User: A lone proline sits in this binding site, just ahead of the target's last strand. The target is a UspA domain-containing protein from Methanobrevibacter, and the binder is a 64-residue minibinder.

Target sequence: MFENIMVPSDGSEYSYLAVETAFEIAKKFNSKVTAVYVLDENTSFSYDDLEDEGNKILAKISEKGKKEGVMVIEHLITADPLRDMKIIAEKTQVDSIVINSLGKNRSENLKIGSIADRVIRTFDIPIVLVK

Starting binder: MEEEILAEVERPDGTAVGIKRVTLEDGRTVYRLFYRRDGDEIEAVLHNFNEADIDRLKRVLEAQ

Predicted structure:
């Protein structure tokens, strides 16, 4: 438990609370943090623009890890975030997930909320649900 | 609603991390992780944690 903690992040304040929580756990357990940005394969936005945004988000998380002594693994993955989150967790071999129950952005503000709901219903590994 | 702190570690910088048991008004119990800094508190619900997982989490926090 807590050897490899998955944290999906979309760059919102809500997802960053999940990152902070994961880092507090990781410092206590000497965990790896697997930070995942999911580029929604069904997006109407430019893939290049979202890829650039995702890489900036992941880099910020990795810089936090360097400052705090937490090993961070970055994954930018094009997928369906509702359908594929469990598969992503399985392929990255995480043993826990830290997520925020709410998420917001201008065009996808319910996506993290819908993702949290799907994770709660389908995951069997420990879930830390940040309010 | 009733809350019981199971473990809490306060660092010299004034931050704290801990686990509490919350007994809801309908009698159910849930476990929450909390992190406190400068009067602010972040809480997280611990889902899919069995009693052994909670005990392990307590021990790791108390060993700090």
């Amino acid at each position: 438990m807590f050897e490899n903690i998955m944290v999906p992040s979309d760059g919102s304040e809500y997802s960053y609370l999940a990152v902070e929580t994961a880092f507090e756990i990781a410092k206590k357990f000497n965990s790896k943090v697997t930070a995942v940005y999911v580029l929604d394969e069904n997006t109407s936005f430019s893939y290049d623009d979202l890829e650039d945004e995702g890489n900036k988000i992941l880099a910020k998380i990795s810089e936090k890890g360097k400052k705090e002594g937490v090993m961070v693994i970055e994954h930018l993955i094009t997928a369906d975030p509702l359908r594929d989150m469990k598969i992503i967790a399985e392929k990255t071999q995480v043993d826990s997930i830290v997520i925020n129950s709410l998420g917001k952005n201008r065009s996808e503000n319910l996506k993290i909320g819908s993702i949290a709901d799907r994770v709660i219903r389908t995951f069997d590994i420990p879930i830390v649900l940040v309010k | 609603m009733e809350e019981e702190i199971l473990a809490e570690v306060e660092r010299p910088d004034g931050t704290a991390v801990g686990i509490k048991r919350v007994t809801l008004e309908d009698g159910r119990t849930v476990y929450r992780l909390f992190y406190r800094r400068d009067g602010d508190e972040i809480e997280a619900v611990l889902h899919n944690f069995n009693e052994a997982d909670i005990d392990r989490l307590k021990r790791v926090l108390e060993a700090q």

How is each change to the binder judged?

Model: Each variant is compared with the working design, the best so far. Every structure and effect described here is computed, not measured.

User: Verdict on R32Y/A44Y/N48A?

Model: Predicted to be detrimental. In the starting binder, R32 lies near the target's similarly charged K131, A44 rests on target V130, and loop residue N48 hydrogen-bonds to the target backbone at F123 and I125. The variant has no reliable bound structure. Crowding at 44 or the loss of those hydrogen bonds could be responsible, but the changes cannot be separated.

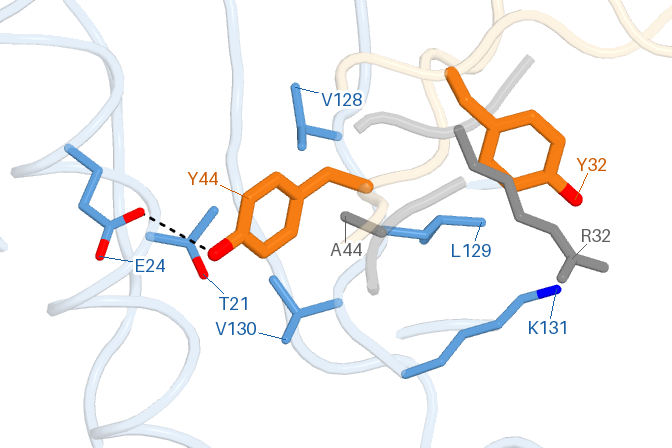
A44Y and R32Y near target V128 to K131, with old side chains gray, new ones orange and target residues blue. Each close-up shows one of several predicted models, with close polar atoms joined by dashes; the discussion ignores those that don't recur across predictions.

User: Is the F49Y variant worse at binding than the working design?

Model: Yes, it is predicted to be far worse. The binder's F49 reaches from a loop into a hydrophobic patch formed by target M1, F2, P126 and V128. Tyrosine adds only a hydroxyl, yet the binder can no longer be placed with confidence. The patch may lack room or a hydrogen-bond partner for it.

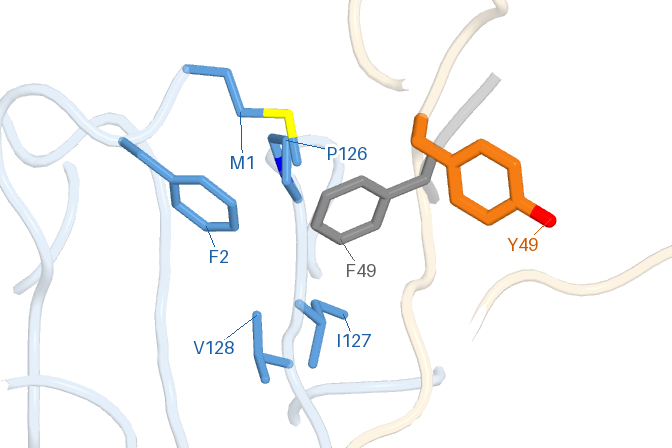
F49Y beside target M1, F2, P126 and V128.

User: How would you characterise the impact of H47A/I54L/V60L on the bound state?

Model: The modelled bound state is destabilised, and its geometry becomes uncertain. Alanine removes the ring that H47, on the binder's fourth strand, lays against target I120 and I127. That is a plausible cost, but two binder helix residues change too: V60, which touches target K28 and F29, and I54, which has no consistent contact.

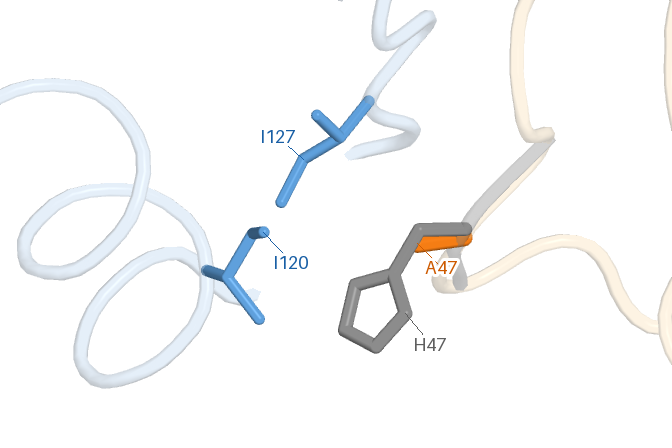
H47A beside target I120 and I127.

User: True or false: F49S strengthens binding to the target.

Model: False; predicted binding gets far weaker, with no dependable placement. Small, polar serine probably cannot cover the hydrophobic patch as phenylalanine does.

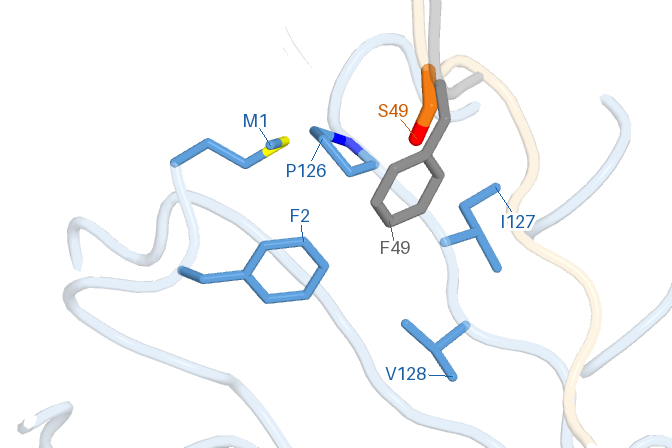
F49S beside target M1, F2, P126 and V128.

User: Verdict on I19L/H47Y/L57F?

Model: Highly beneficial in the prediction, and this becomes the working design. The binder's Y47 keeps the backbone hydrogen bond to target I127 and the packing against I120 and I127, and now reaches L129 too. On the binder's helix, F57 touches target F2 as well as F29, which leucine already meets. Nearby, binder V45 and N48 gain contact with target K131 and I125, respectively. Position 19, on the second strand, has no regular target contact either way. The larger rings plausibly cover more hydrophobic surface, though no single change can take the credit.

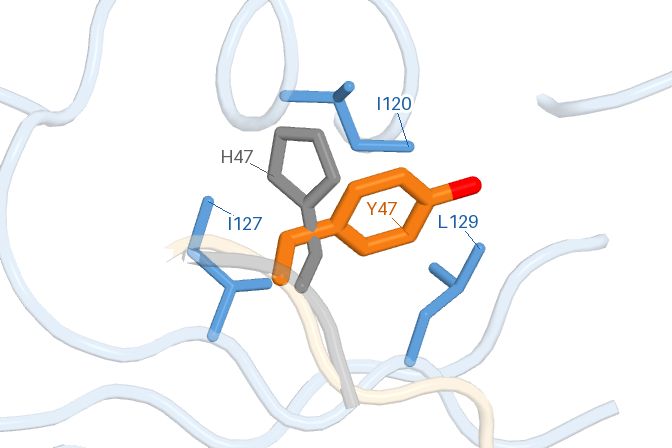
H47Y beside target I120, I127 and L129.

User: Is R32P/N48D/F57R worse at binding than this working design?

Model: Yes, it is expected to be far worse, and no trustworthy complex emerges. Each change has a possible cost. Proline can disrupt the binder's third strand, aspartate cannot donate N48's hydrogen bonds and brings a like charge near target D124, and arginine puts a charge where a ring meets target F2 and F29.

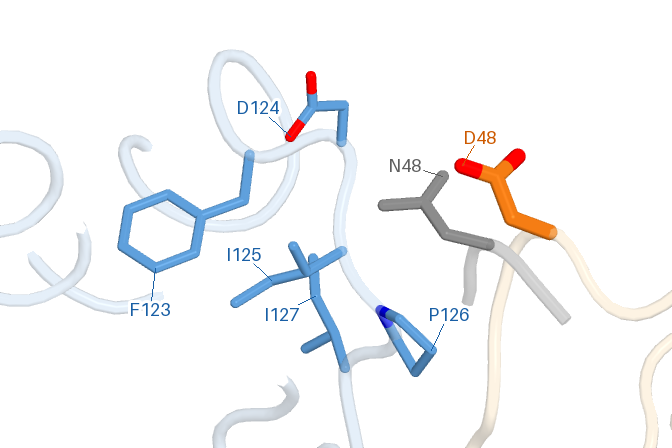
N48D, laid onto the earlier design's pose, near target F123, D124 and I125.

User: How does F49S affect the bound state in this newer background?

Model: The computed bound state is again greatly destabilised, with no clear placement. The rings at binder positions 47 and 57 apparently cannot make up for losing F49's contacts with target M1, F2, P126 and V128.

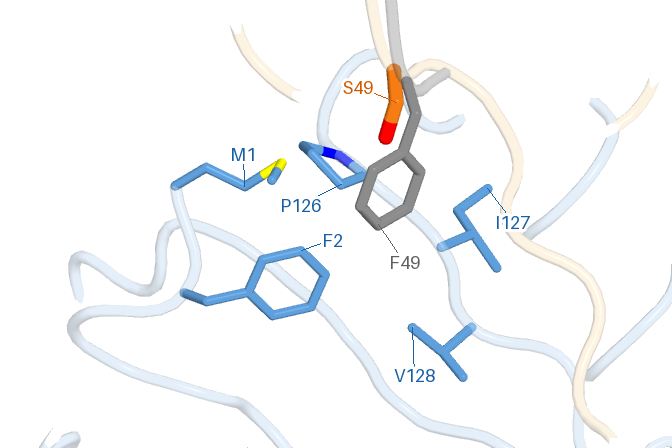
F49S near target M1, F2 and P126 to V128.

User: True or false: L46F/Y47V/V60L strengthens binding.

Model: False; predicted binding gets far weaker. The binder's V47 keeps its backbone bond and packing with target I127 but loses I120 and L129. Binder F46 touches target V128 just as leucine does, while L60 keeps target F29 and loses K28. Binder N48 also stops packing against target D124 and I125. The shorter side chain at 47 is a likely contributor, although this variant does not isolate it.

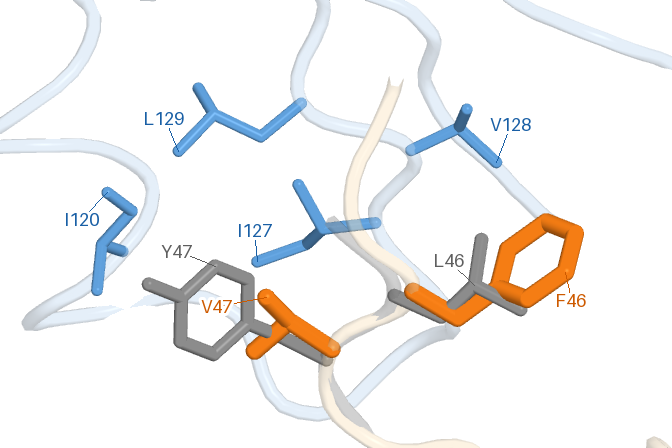
Y47V and L46F beside target I120, I127, V128 and L129.

User: Verdict on L46F/N48A/F57L?

Model: Strongly detrimental, as modelled, and the new contacts are too uncertain to read. Alanine removes the binder amide that bonds to target F123 and I125, leucine gives up the ring that reaches target F2, and phenylalanine adds bulk beside target V128. Any of these could matter.

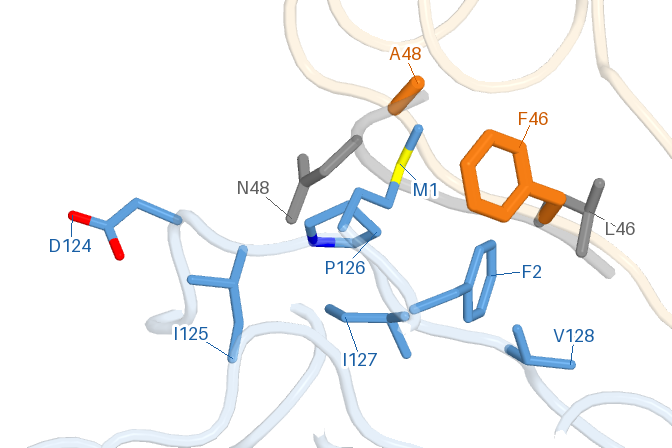
N48A and L46F near target D124 to V128.

User: Is the E43I variant worse at binding than the working design?

Model: Yes, it is predicted to be worse. This position on the binder's fourth strand keeps its backbone hydrogen bond with target K131. Binder R11 and R32 even lose their like-charge encounters with target K27 and K131, so the contact changes do not explain the result. One possibility is that glutamate's negative charge is useful beside target K131.

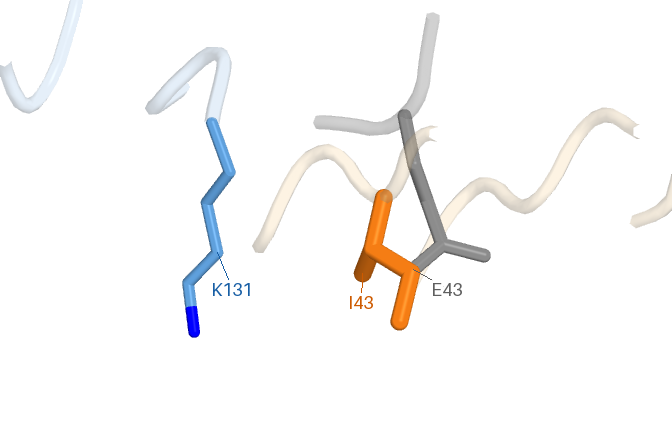
E43I beside target K131.

User: How would you characterise the impact of R32Y alone?

Model: The modelled bound state is stabilised, and the change is carried forward. Tyrosine only grazes target K131, but it removes a positive charge from beside that lysine, which may relieve repulsion. Elsewhere, binder Y35 gains a hydrogen bond to target T21, and binder R11 is no longer close to target K27. This suggests that the earlier loss with R32Y/A44Y/N48A comes from one or both of the other changes, though the background differs.

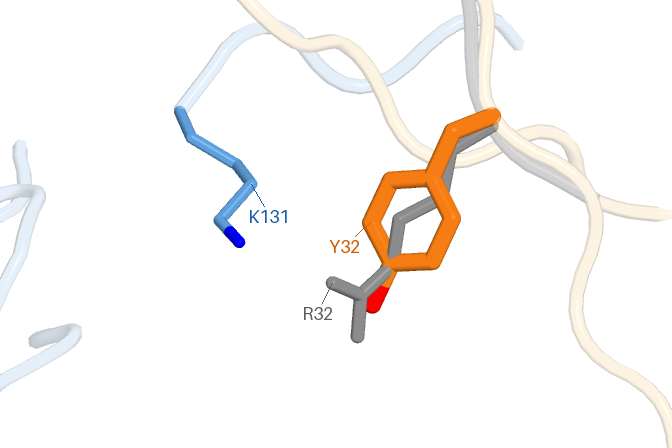
R32Y beside target K131.

User: True or false: Y32F/R56E/V60L strengthens binding.

Model: False; computed binding gets weaker. Binder position 32 still just brushes target K131, and helix position 56 still touches target M1, but L60 again loses target K28. The variant falls behind even though binder F57 gains target M1 and binder R11 forms a salt bridge with target E24, while also nearing K27. Every variant containing V60L fares worse, but always alongside other changes, so its role remains unproven.

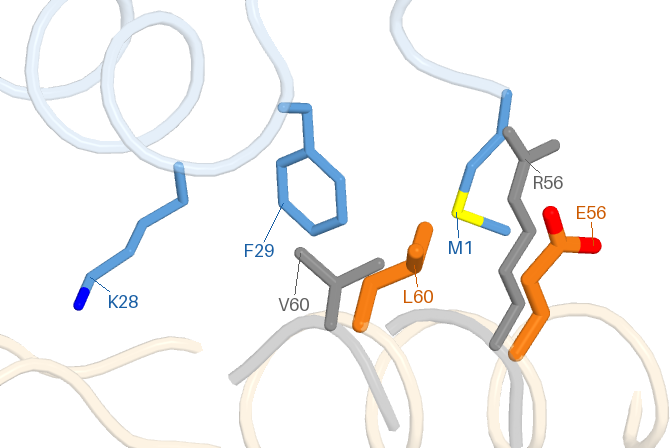
V60L and R56E near target M1, K28 and F29.

User: Verdict on E25P?

Model: Predicted to be neutral, so the working design stays. This binder loop position makes no lasting target contact as either residue.

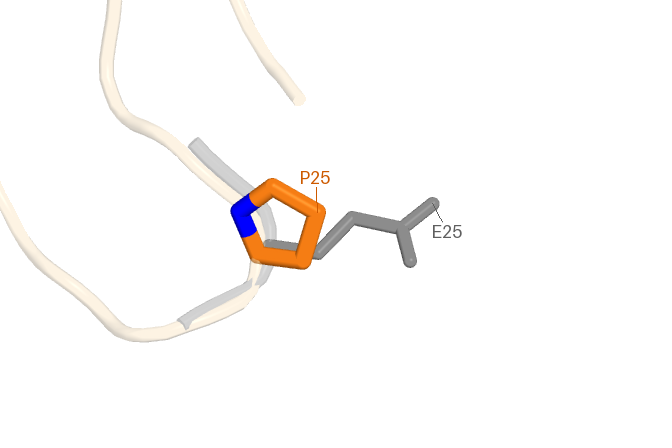
E25P, with no target residue close enough to draw.

User: Is the E41R variant worse at binding?

Model: No, the two are predicted to be comparable, and the change is not kept. Binder position 41 lies on the fourth strand, but neither side chain consistently touches the target, which probably explains why reversing the charge matters so little.

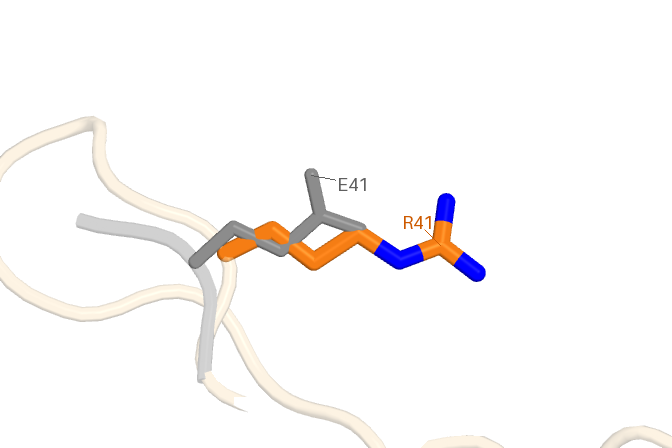
E41R, with no target residue near enough to show.

User: What is the impact of V60W on the bound state?

Model: It is greatly destabilised in the prediction. Tryptophan on the binder's helix touches target K28 and F29 just as valine does, so the contacts offer no explanation. The large ring may fit poorly between the binder and target helices.

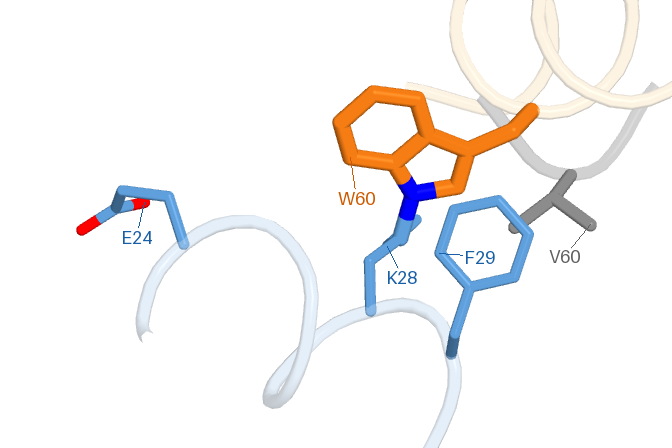
V60W near target E24, K28 and F29.

User: True or false: Y35L strengthens binding.

Model: True, predicted binding improves, and the change is kept. On the binder's third strand, leucine gives up tyrosine's hydrogen bond to target T21 but still lies against T21 and E24. Binder I42 gains contact with target L17, and binder R11 gains a salt bridge to target E24, though it also approaches K27. A smaller side chain may let the sheet settle better against the target helix.

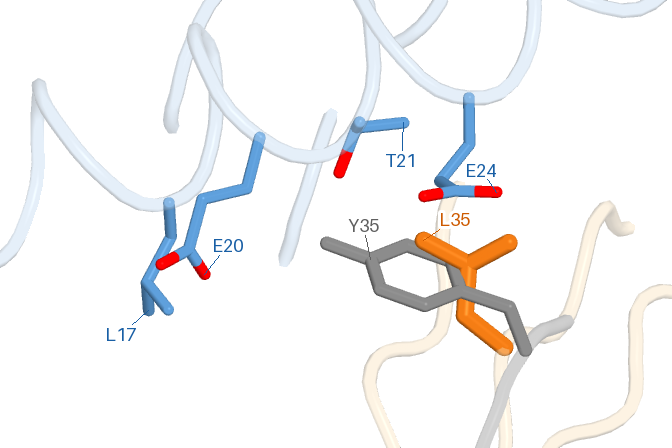
Y35L near target L17, E20, T21 and E24.

User: Which design comes out best overall?

Model: The one carrying I19L/R32Y/Y35L/H47Y/L57F. It is predicted to bind far better than the start, with a confidently modelled interface.

Final binder: MEEEILAEVERPDGTAVGLKRVTLEDGRTVYYLFLRRDGDEIEAVLYNFNEADIDRFKRVLEAQ

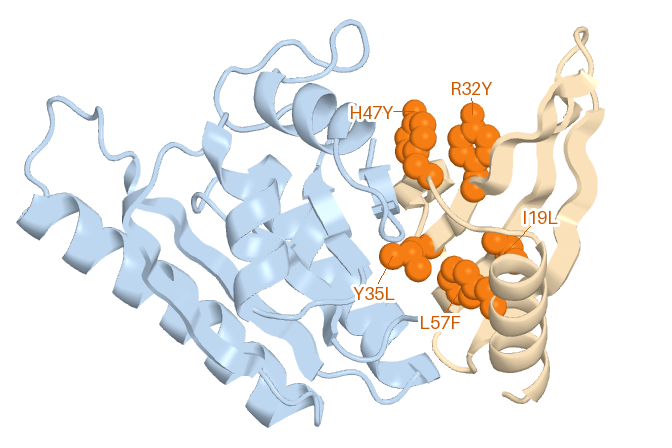
The final complex, with the target pale blue, the binder pale orange and side chains that differ from the start as orange spheres.

User: What does this target want from a binder?

Model: The predictions favor a binder strand whose backbone pairs, at positions 43, 45 and 47, with target K131, L129 and I127, with aromatic rings covering the nearby hydrophobic surface. The clearest preference is phenylalanine at binder 49, against target M1, F2, P126 and V128. Tyrosine at 47 and phenylalanine at 57 are supported as part of a group, and the case for a hydrogen-bonding asparagine at 48 also rests on combined changes.

Around that core, they favor leucine at binder 35 and compact valine at 60 against the target helix, with glutamate at 43 and uncharged tyrosine at 32 near target K131. In the final model, binder E43, R11 and R37 form salt bridges with target K131, E24 and E20, respectively. The predictions argue against serine or tyrosine at binder 49, tryptophan at 60, isoleucine at 43, arginine at 32 and, less certainly, a small side chain at 47.